# Design review: a minibinder against a MalT-like TPR protein

The target was a MalT-like TPR region domain-containing protein from Lentisphaerota, possibly a single domain of it. Its site was a largely helical surface of alanines and larger hydrophobic residues, interspersed with charged side chains.

Target sequence: MNKAIAVSALGDSRGAVALYGKAIVIRERLVNIEGRSELAGKLAWVKAYRAIAMIQLGETEKGKREALNTISILRSEIKRTGRSDLTTVLKWLESQIDNKL

Starting minibinder, 78 residues: SKKEKAEVKKKAKELEKAFKKGKYPFAEALAEYFENADKMKPENFDDAIDDIVDNAPQGDKKAQQKFLARLEKKYLGI

Folding the sequences together gives this model.
């Protein structure tokens, strides 16, 4: 199953928001405190998934704000690092915002 | 620790029972599962998230039950 449908595969936006929130805490620690910069793409993916799950839950403005914040961070990091894995997340998230908002 | 592992195992079984009775949607059951597994090594939890994203079954409760049991065995050793 590809990552584009992970939120719908779970079938419950509230549970998805909670699950992804816990994942963000852990991945932020690994990336920002423990220096695991190779996980930055995984961190961006889970932030993107949570933002979309928030929109599906009906927290549209909060989810949109989180998505736009994630996009802003991704653009900055792509400019700084040139990482193609971040570009993939950015394009996916932008497409979701265009289609769902 | 053995005490922590036993407590996680007990809560995992309670959660699985509640899911089978239909008390929880699949994602909520997963979220409750990972709240009780806060004591996992971070890399195991991170790997479990990847597994869920890549492999979680859609709309098939029996497949979802098997998937939850597989996560318990693989990441909690239950």
């Amino acid at each position: 199953m590809n990552k584009a449908i992970a939120v719908s595969a779970l079938g419950d936006s509230r549970g998805a928001v909670a699950l992804y929130g816990k994942a963000i805490v852990i991945r932020e620690r690994l990336v920002n405190i423990e220096g695991r910069s190779e996980l930055a793409g995984k961190l961006a993916w889970v932030k993107a998934y949570r933002a979309i799950a928030m929109i599906q839950l009906g927290e549209t403005e909060k989810g949109k704000r989180e998505a736009l914040n994630t996009i802003s961070i991704l653009r900055s990091e792509i400019k700084r690092t040139g990482r193609s894995d971040l570009t993939t997340v950015l394009k996916w998230l932008e497409s979701q915002i265009d289609n769902k908002l | 620790s053995k005490k922590e592992k036993a407590e996680v195992k007990k809560k995992a079984k309670e959660l699985e029972k509640a899911f089978k009775k239909g008390k929880y949607p699949f994602a909520e059951a997963l979220a409750e599962y990972f709240e009780n597994a806060d004591k996992m090594k971070p890399e195991n939890f991170d790997d479990a998230i990847d597994d869920i994203v890549d492999n979680a079954p859609q709309g098939d409760k029996k497949a979802q039950q098997k998937f939850l049991a597989r996560l318990e065995k693989k990441y909690l050793g239950i």

All structures and changes in binding were computed, and none was measured in the lab.

At the start, binder helix 2 lay along the target from L10 to K22, while helix 3 met target L19, A23, R27 and K42, among others. A script chose the replacements, and each variant was built on and compared with the reference, meaning the best design up to that point.

## Helix 3 and the target's basic patch

With D50W, the complex was predicted to be more loosely bound. Binder D50 had formed salt bridges with target R27 and K42, and the variant could not be placed reliably on the target. A bulky, neutral tryptophan cannot supply that charge pairing, which probably explained the loss.

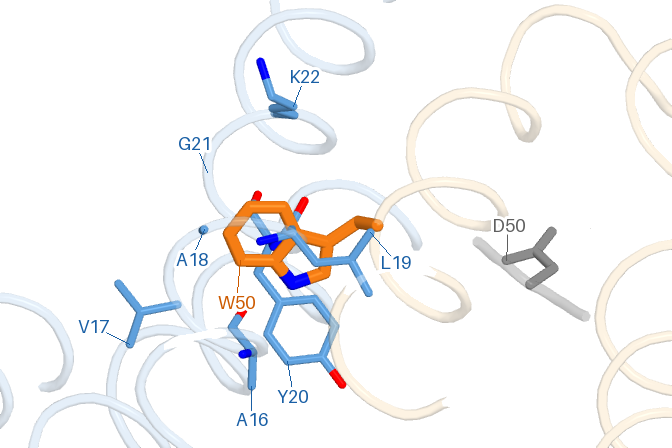
D50W laid onto the reference pose, with target L19, Y20 and K22; the old side chain is gray, the new one orange and the target's residues blue. Here and below, any dashes link polar atoms that lie close in one sampled model; only those that persist from model to model count as bonds in the text.

The binder was altered by F45P, and its modelled grip tightened. Binder F45 had only grazed target I26, whereas proline packed against both I26 and L30 of the target. Elsewhere, binder P42 left target L30, V53 left target A6, and D46 lost a backbone hydrogen bond to target R27. Proline is often tolerated near the start of a helix, and its compact ring may have fitted this hydrophobic spot better. This variant became the reference.

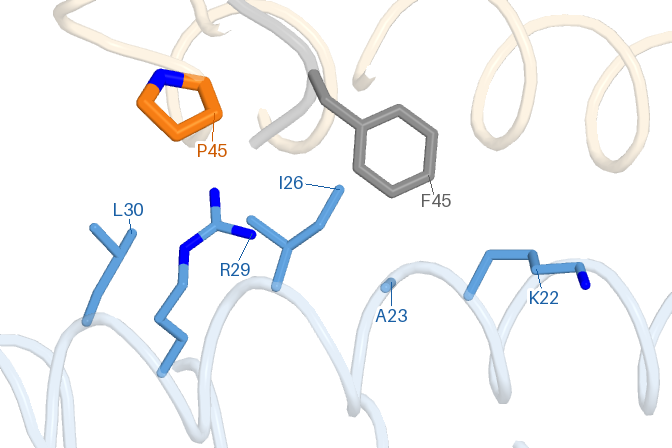
F45P, shown with target I26, R29 and L30.

If tested, D50Y was expected to come out far behind the reference. The aspartate had still been pairing with target R27 and K42, and no dependable binding mode emerged without it. Tyrosine's hydroxyl apparently could not stand in for a negative charge, although its bulk may also have mattered.

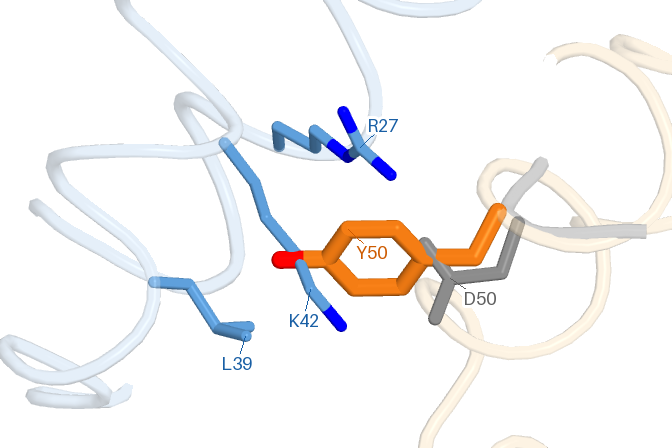
D50Y superimposed on the reference pose, with target R27, L39 and K42.

## The hydrophobic faces of helices 2 and 3

With A27L + I49V + V53L, the computed complex seemed more tightly bound. In helix 2, binder L27 kept alanine's contacts with target L10, D12 and G15 and added A16. In helix 3, V49 held on to target A23 and I26 but gave up R27. L53 packed against target L19 and Y20, where valine had only brushed A6 and Y49. Binder F34 also gained target A23, while P25 lost target D12 and P45 lost target I26.

The two leucines plausibly covered the hydrophobic surface more fully, but no single replacement could be credited. All three were carried forward.

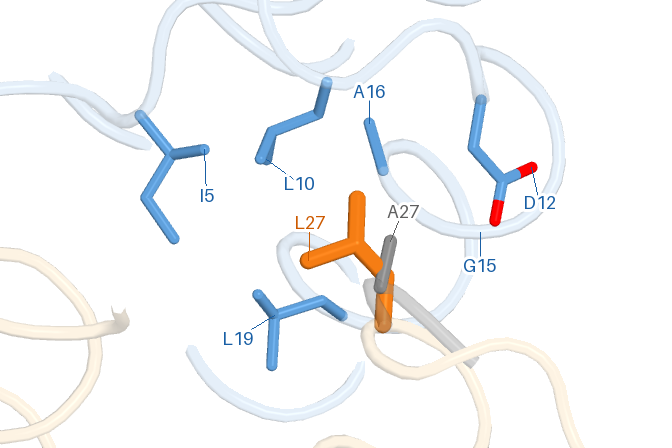
A27L, shown with target L10, D12, G15 and A16.

The binder was altered by L27I + E35P + L53E, and its predicted hold loosened greatly. Binder L27 and L53 had made the contacts just described, and E35 had formed a salt bridge with target K22. The variant had no trustworthy pose. Branching close to the backbone at 27, a proline within helix 2 and a charge facing target L19 and Y20 were all possible causes.

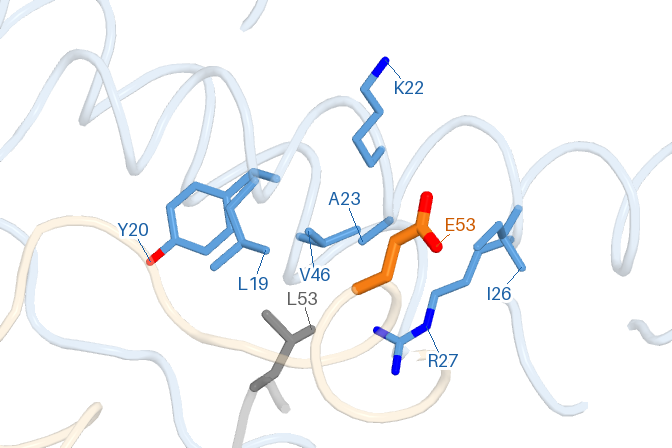
L53E laid onto the reference pose, with target L19, Y20 and A23.

Put to a test, A31V was expected to fall far behind the reference. Binder A31, in helix 2, had rested against target A18 and L19, and with valine the binder's placement became uncertain. Valine branches at its first side-chain carbon and favors helices less than alanine, so its shape may have suited this close approach poorly.

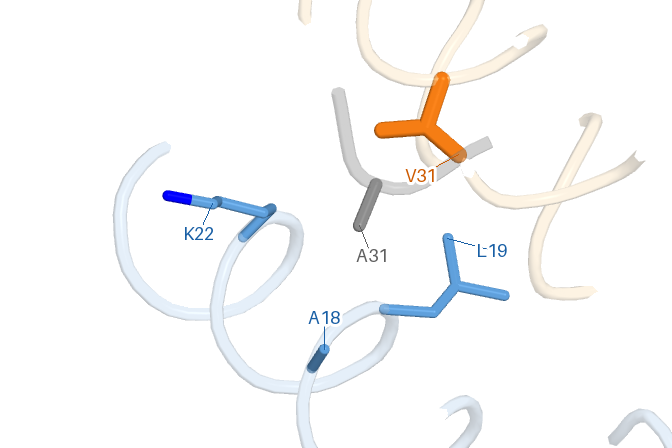
A31V overlaid on the reference pose, with target A18, L19 and K22.

With L53F, the modelled complex seemed much more loosely bound. Leucine had packed against target L19 and Y20, while phenylalanine yielded no convincing arrangement. Hydrophobicity alone was apparently not enough, perhaps because a rigid ring could not fit where leucine had.

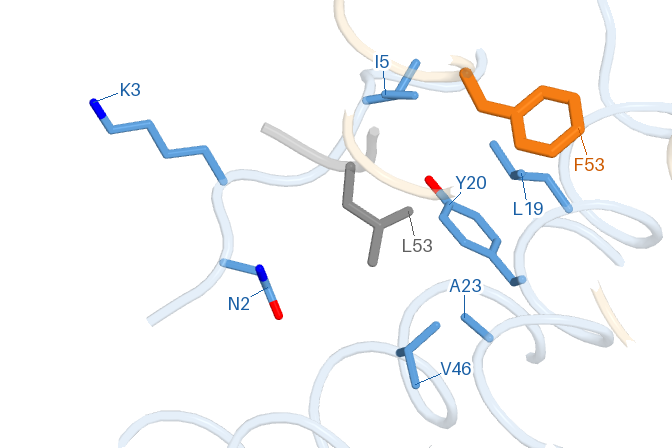
L53F set onto the reference pose, with target L19, Y20 and V46.

The binder was altered by L30V, and its predicted grip stayed about as it was. Both side chains at this helix 2 position touched target L19, suggesting that the shorter one sufficed. The reference kept its leucine.

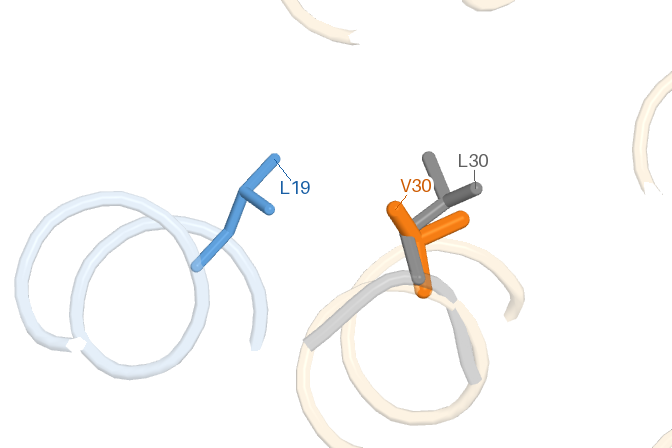
Binder replacement L30V, shown with target L19.

If tested, D50L + I52V + Q58M was expected to trail the reference by a wide margin. Binder D50 had paired with target R27 and K42, I52 had touched target L19, and the loop residue Q58 had lain against target A9 and L10. The new contacts could not be established. Loss of the aspartate was the likeliest cause, given the earlier results there, though the other replacements may have contributed.

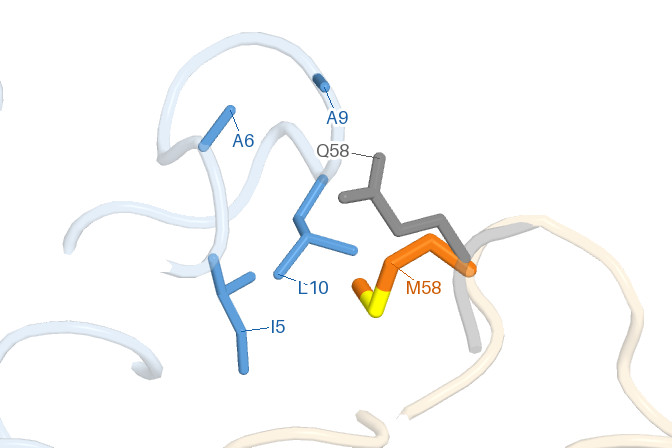
Q58M laid onto the reference pose, with target A6, A9 and L10.

## Around target K22 and the target's N-terminus

With F34L, the complex was predicted to be more tightly bound. In helix 2, phenylalanine had touched target L19, K22 and A23; leucine kept the last two and exchanged L19 for I26. Binder V49 regained target R27, while L53 lost target L19. The smaller, more flexible side chain may have let the helices settle better around target A23 and I26. This variant became the reference.

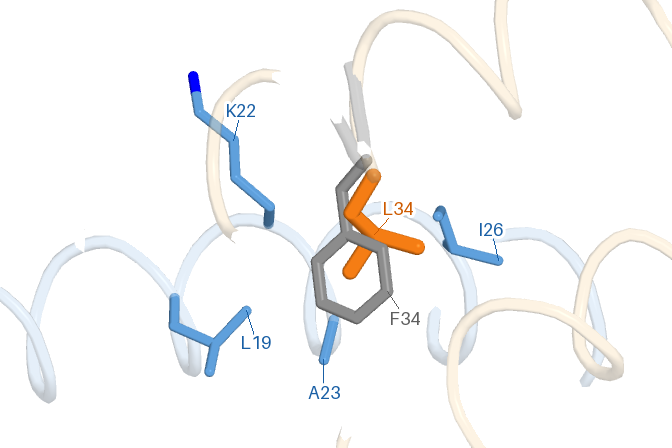
F34L, shown with target L19, K22, A23 and I26.

The binder was altered by N55V, and its computed grip was essentially unchanged. Binder N55, in helix 3, had only skimmed target K3, and valine made no lasting contact. Binder P45 picked up target I26 and L53 picked up target L19, while D46 stopped packing against target R27. These shifts brought no net benefit, and N55 stayed.

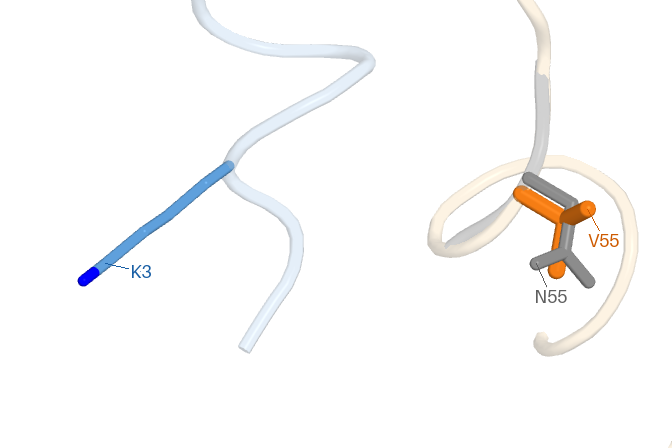
N55V, shown with target K3.

In a test, L34F + E35K + D54E was expected to finish far behind the reference. Binder L34 had packed against target K22, A23 and I26, E35 had paired with target K22, and D54 had lightly touched the target's first three residues. No reliable pose was found. Restoring phenylalanine undid an earlier gain, and lysine at 35 would have turned a salt bridge into a meeting of like charges, so either could have contributed.

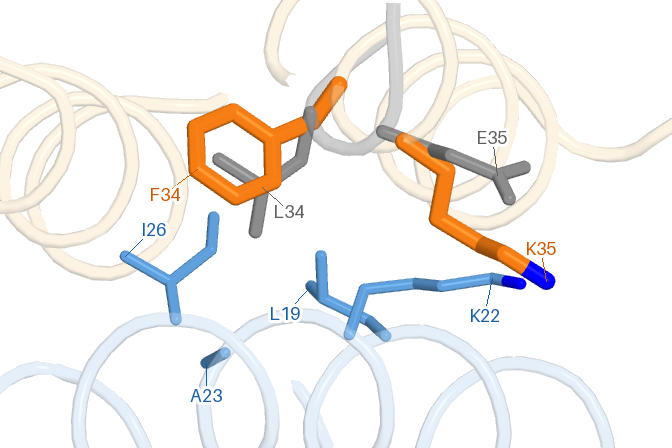
L34F + E35K superimposed on the reference pose, with target L19, K22, A23 and I26.

With D54E alone, the modelled complex seemed about as tightly bound as the reference. The longer glutamate reached target K3 and packed against it, but gave no advantage and was not kept. This pointed to positions 34 and 35 as the source of the preceding loss, without separating them.

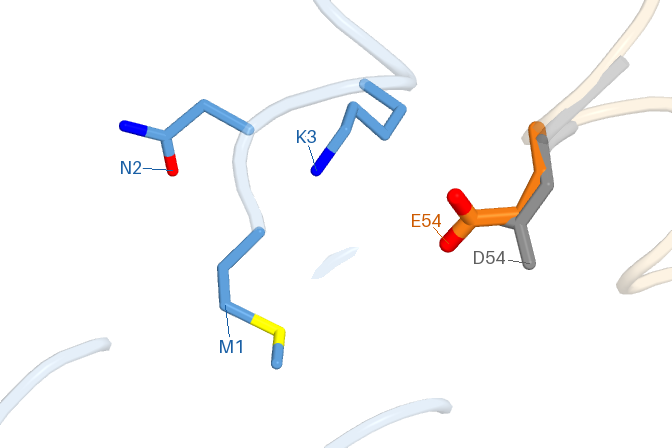
D54E, shown with target M1, N2 and K3.

The binder was altered by N55D, and its predicted hold remained much the same. Asparagine had scarcely reached target K3, and aspartate formed no stable contact despite its complementary charge. Position 55 appeared to be peripheral, and the reference was retained.

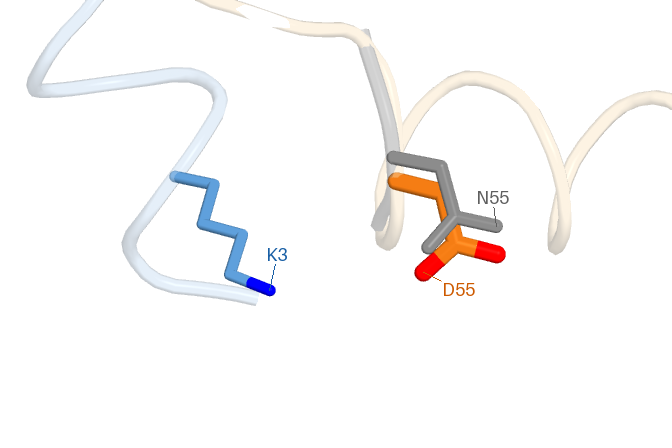
N55D, shown with target K3.

## The salt bridges and the middle of helix 2

If tested, F26I + E35D + D50L was expected to come out far behind the reference. Binder F26 had made no consistent target contact, whereas E35 had paired with target K22 and D50 with target R27 and K42. The variant's position on the target was unresolved. Removing D50 again offered the simplest explanation, although a shorter acid at 35 or altered packing within the binder at 26 could have added to it.

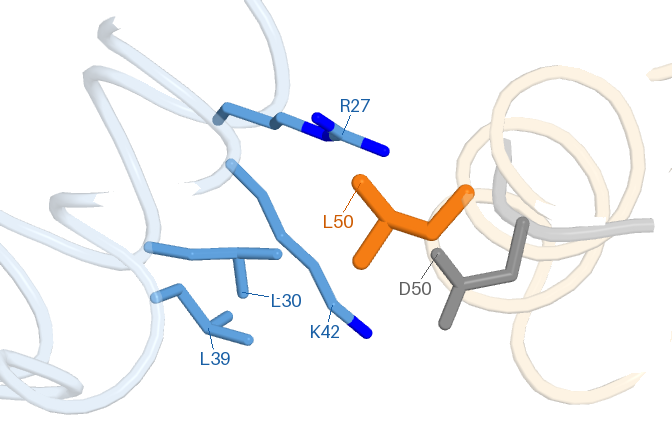
D50L, shown with target R27, L30, L39 and K42.

With A31W, the computed complex seemed about as tightly bound as before. Tryptophan kept alanine's contacts with target A18 and L19 and added K22, and binder D54 gained target K3. In exchange, binder L34 lost target A23, V49 lost target R27 and I52 lost target L19. Size alone therefore seemed not to explain the valine result. Branching near the backbone fitted better, though the two variants also differed at position 34. Alanine was retained.

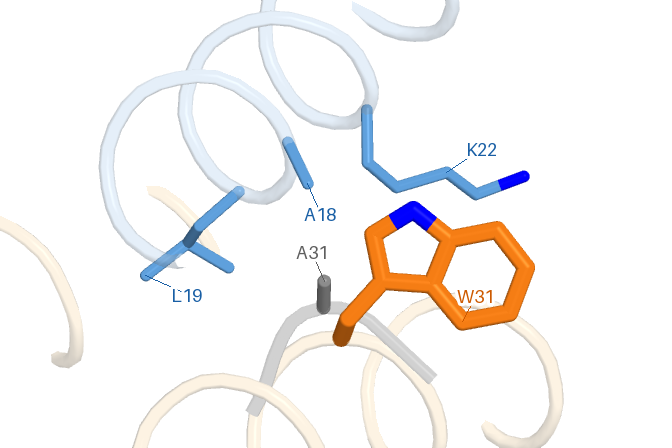
A31W, shown with target A18, L19 and K22.

## The whole interface

The best design carried A27L + F34L + F45P + I49V + V53L. It was predicted to bind far better than the starting design, and its interface was modelled with confidence.

Final sequence: SKKEKAEVKKKAKELEKAFKKGKYPFLEALAEYLENADKMKPENPDDAVDDILDNAPQGDKKAQQKFLARLEKKYLGI

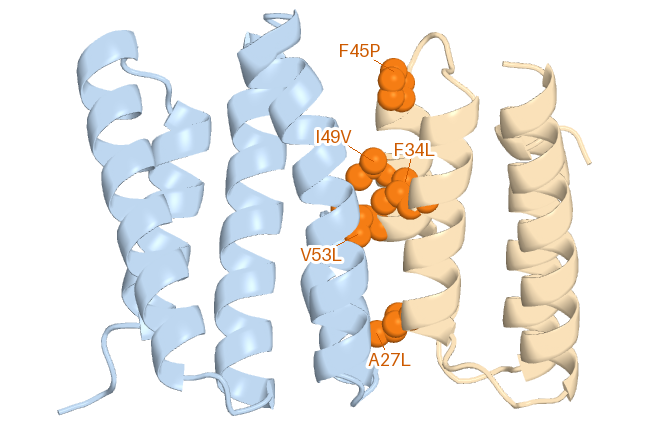
The whole final complex, with the target pale blue, the binder pale orange and the side chains that differ from the start as orange spheres.

The predictions favored a binder face of small and medium aliphatic side chains. On helix 2, that meant leucine at 27 against target V7, L10, D12, G15 and A16, and leucine in preference to phenylalanine at 34, against target K22, A23 and I26. On helix 3, it meant proline at 45 against target L30, valine at 49 against target A23, I26 and R27, and leucine at 53 against target Y20. The choices at 27, 49 and 53 were supported only as a group. Binder L30, A31 and I52 gathered around target L19.

Around this face, the favored design set acids against the target's basic residues. Binder D46 and D50 paired with target R27 and K42, E35 with target K22, and D38 with target R29. The case for D50 was strongest, since every variant lacking it fared worse; E35 was changed only in combinations, and D38 and D46 were never varied. Positions 30, 54 and 55 tolerated the single replacements tried, without gain.

The predictions argued against a neutral, bulky residue at 50, valine at 31 and phenylalanine at 53. More tentatively, they also disfavored a charge at 53 and proline or lysine at 35.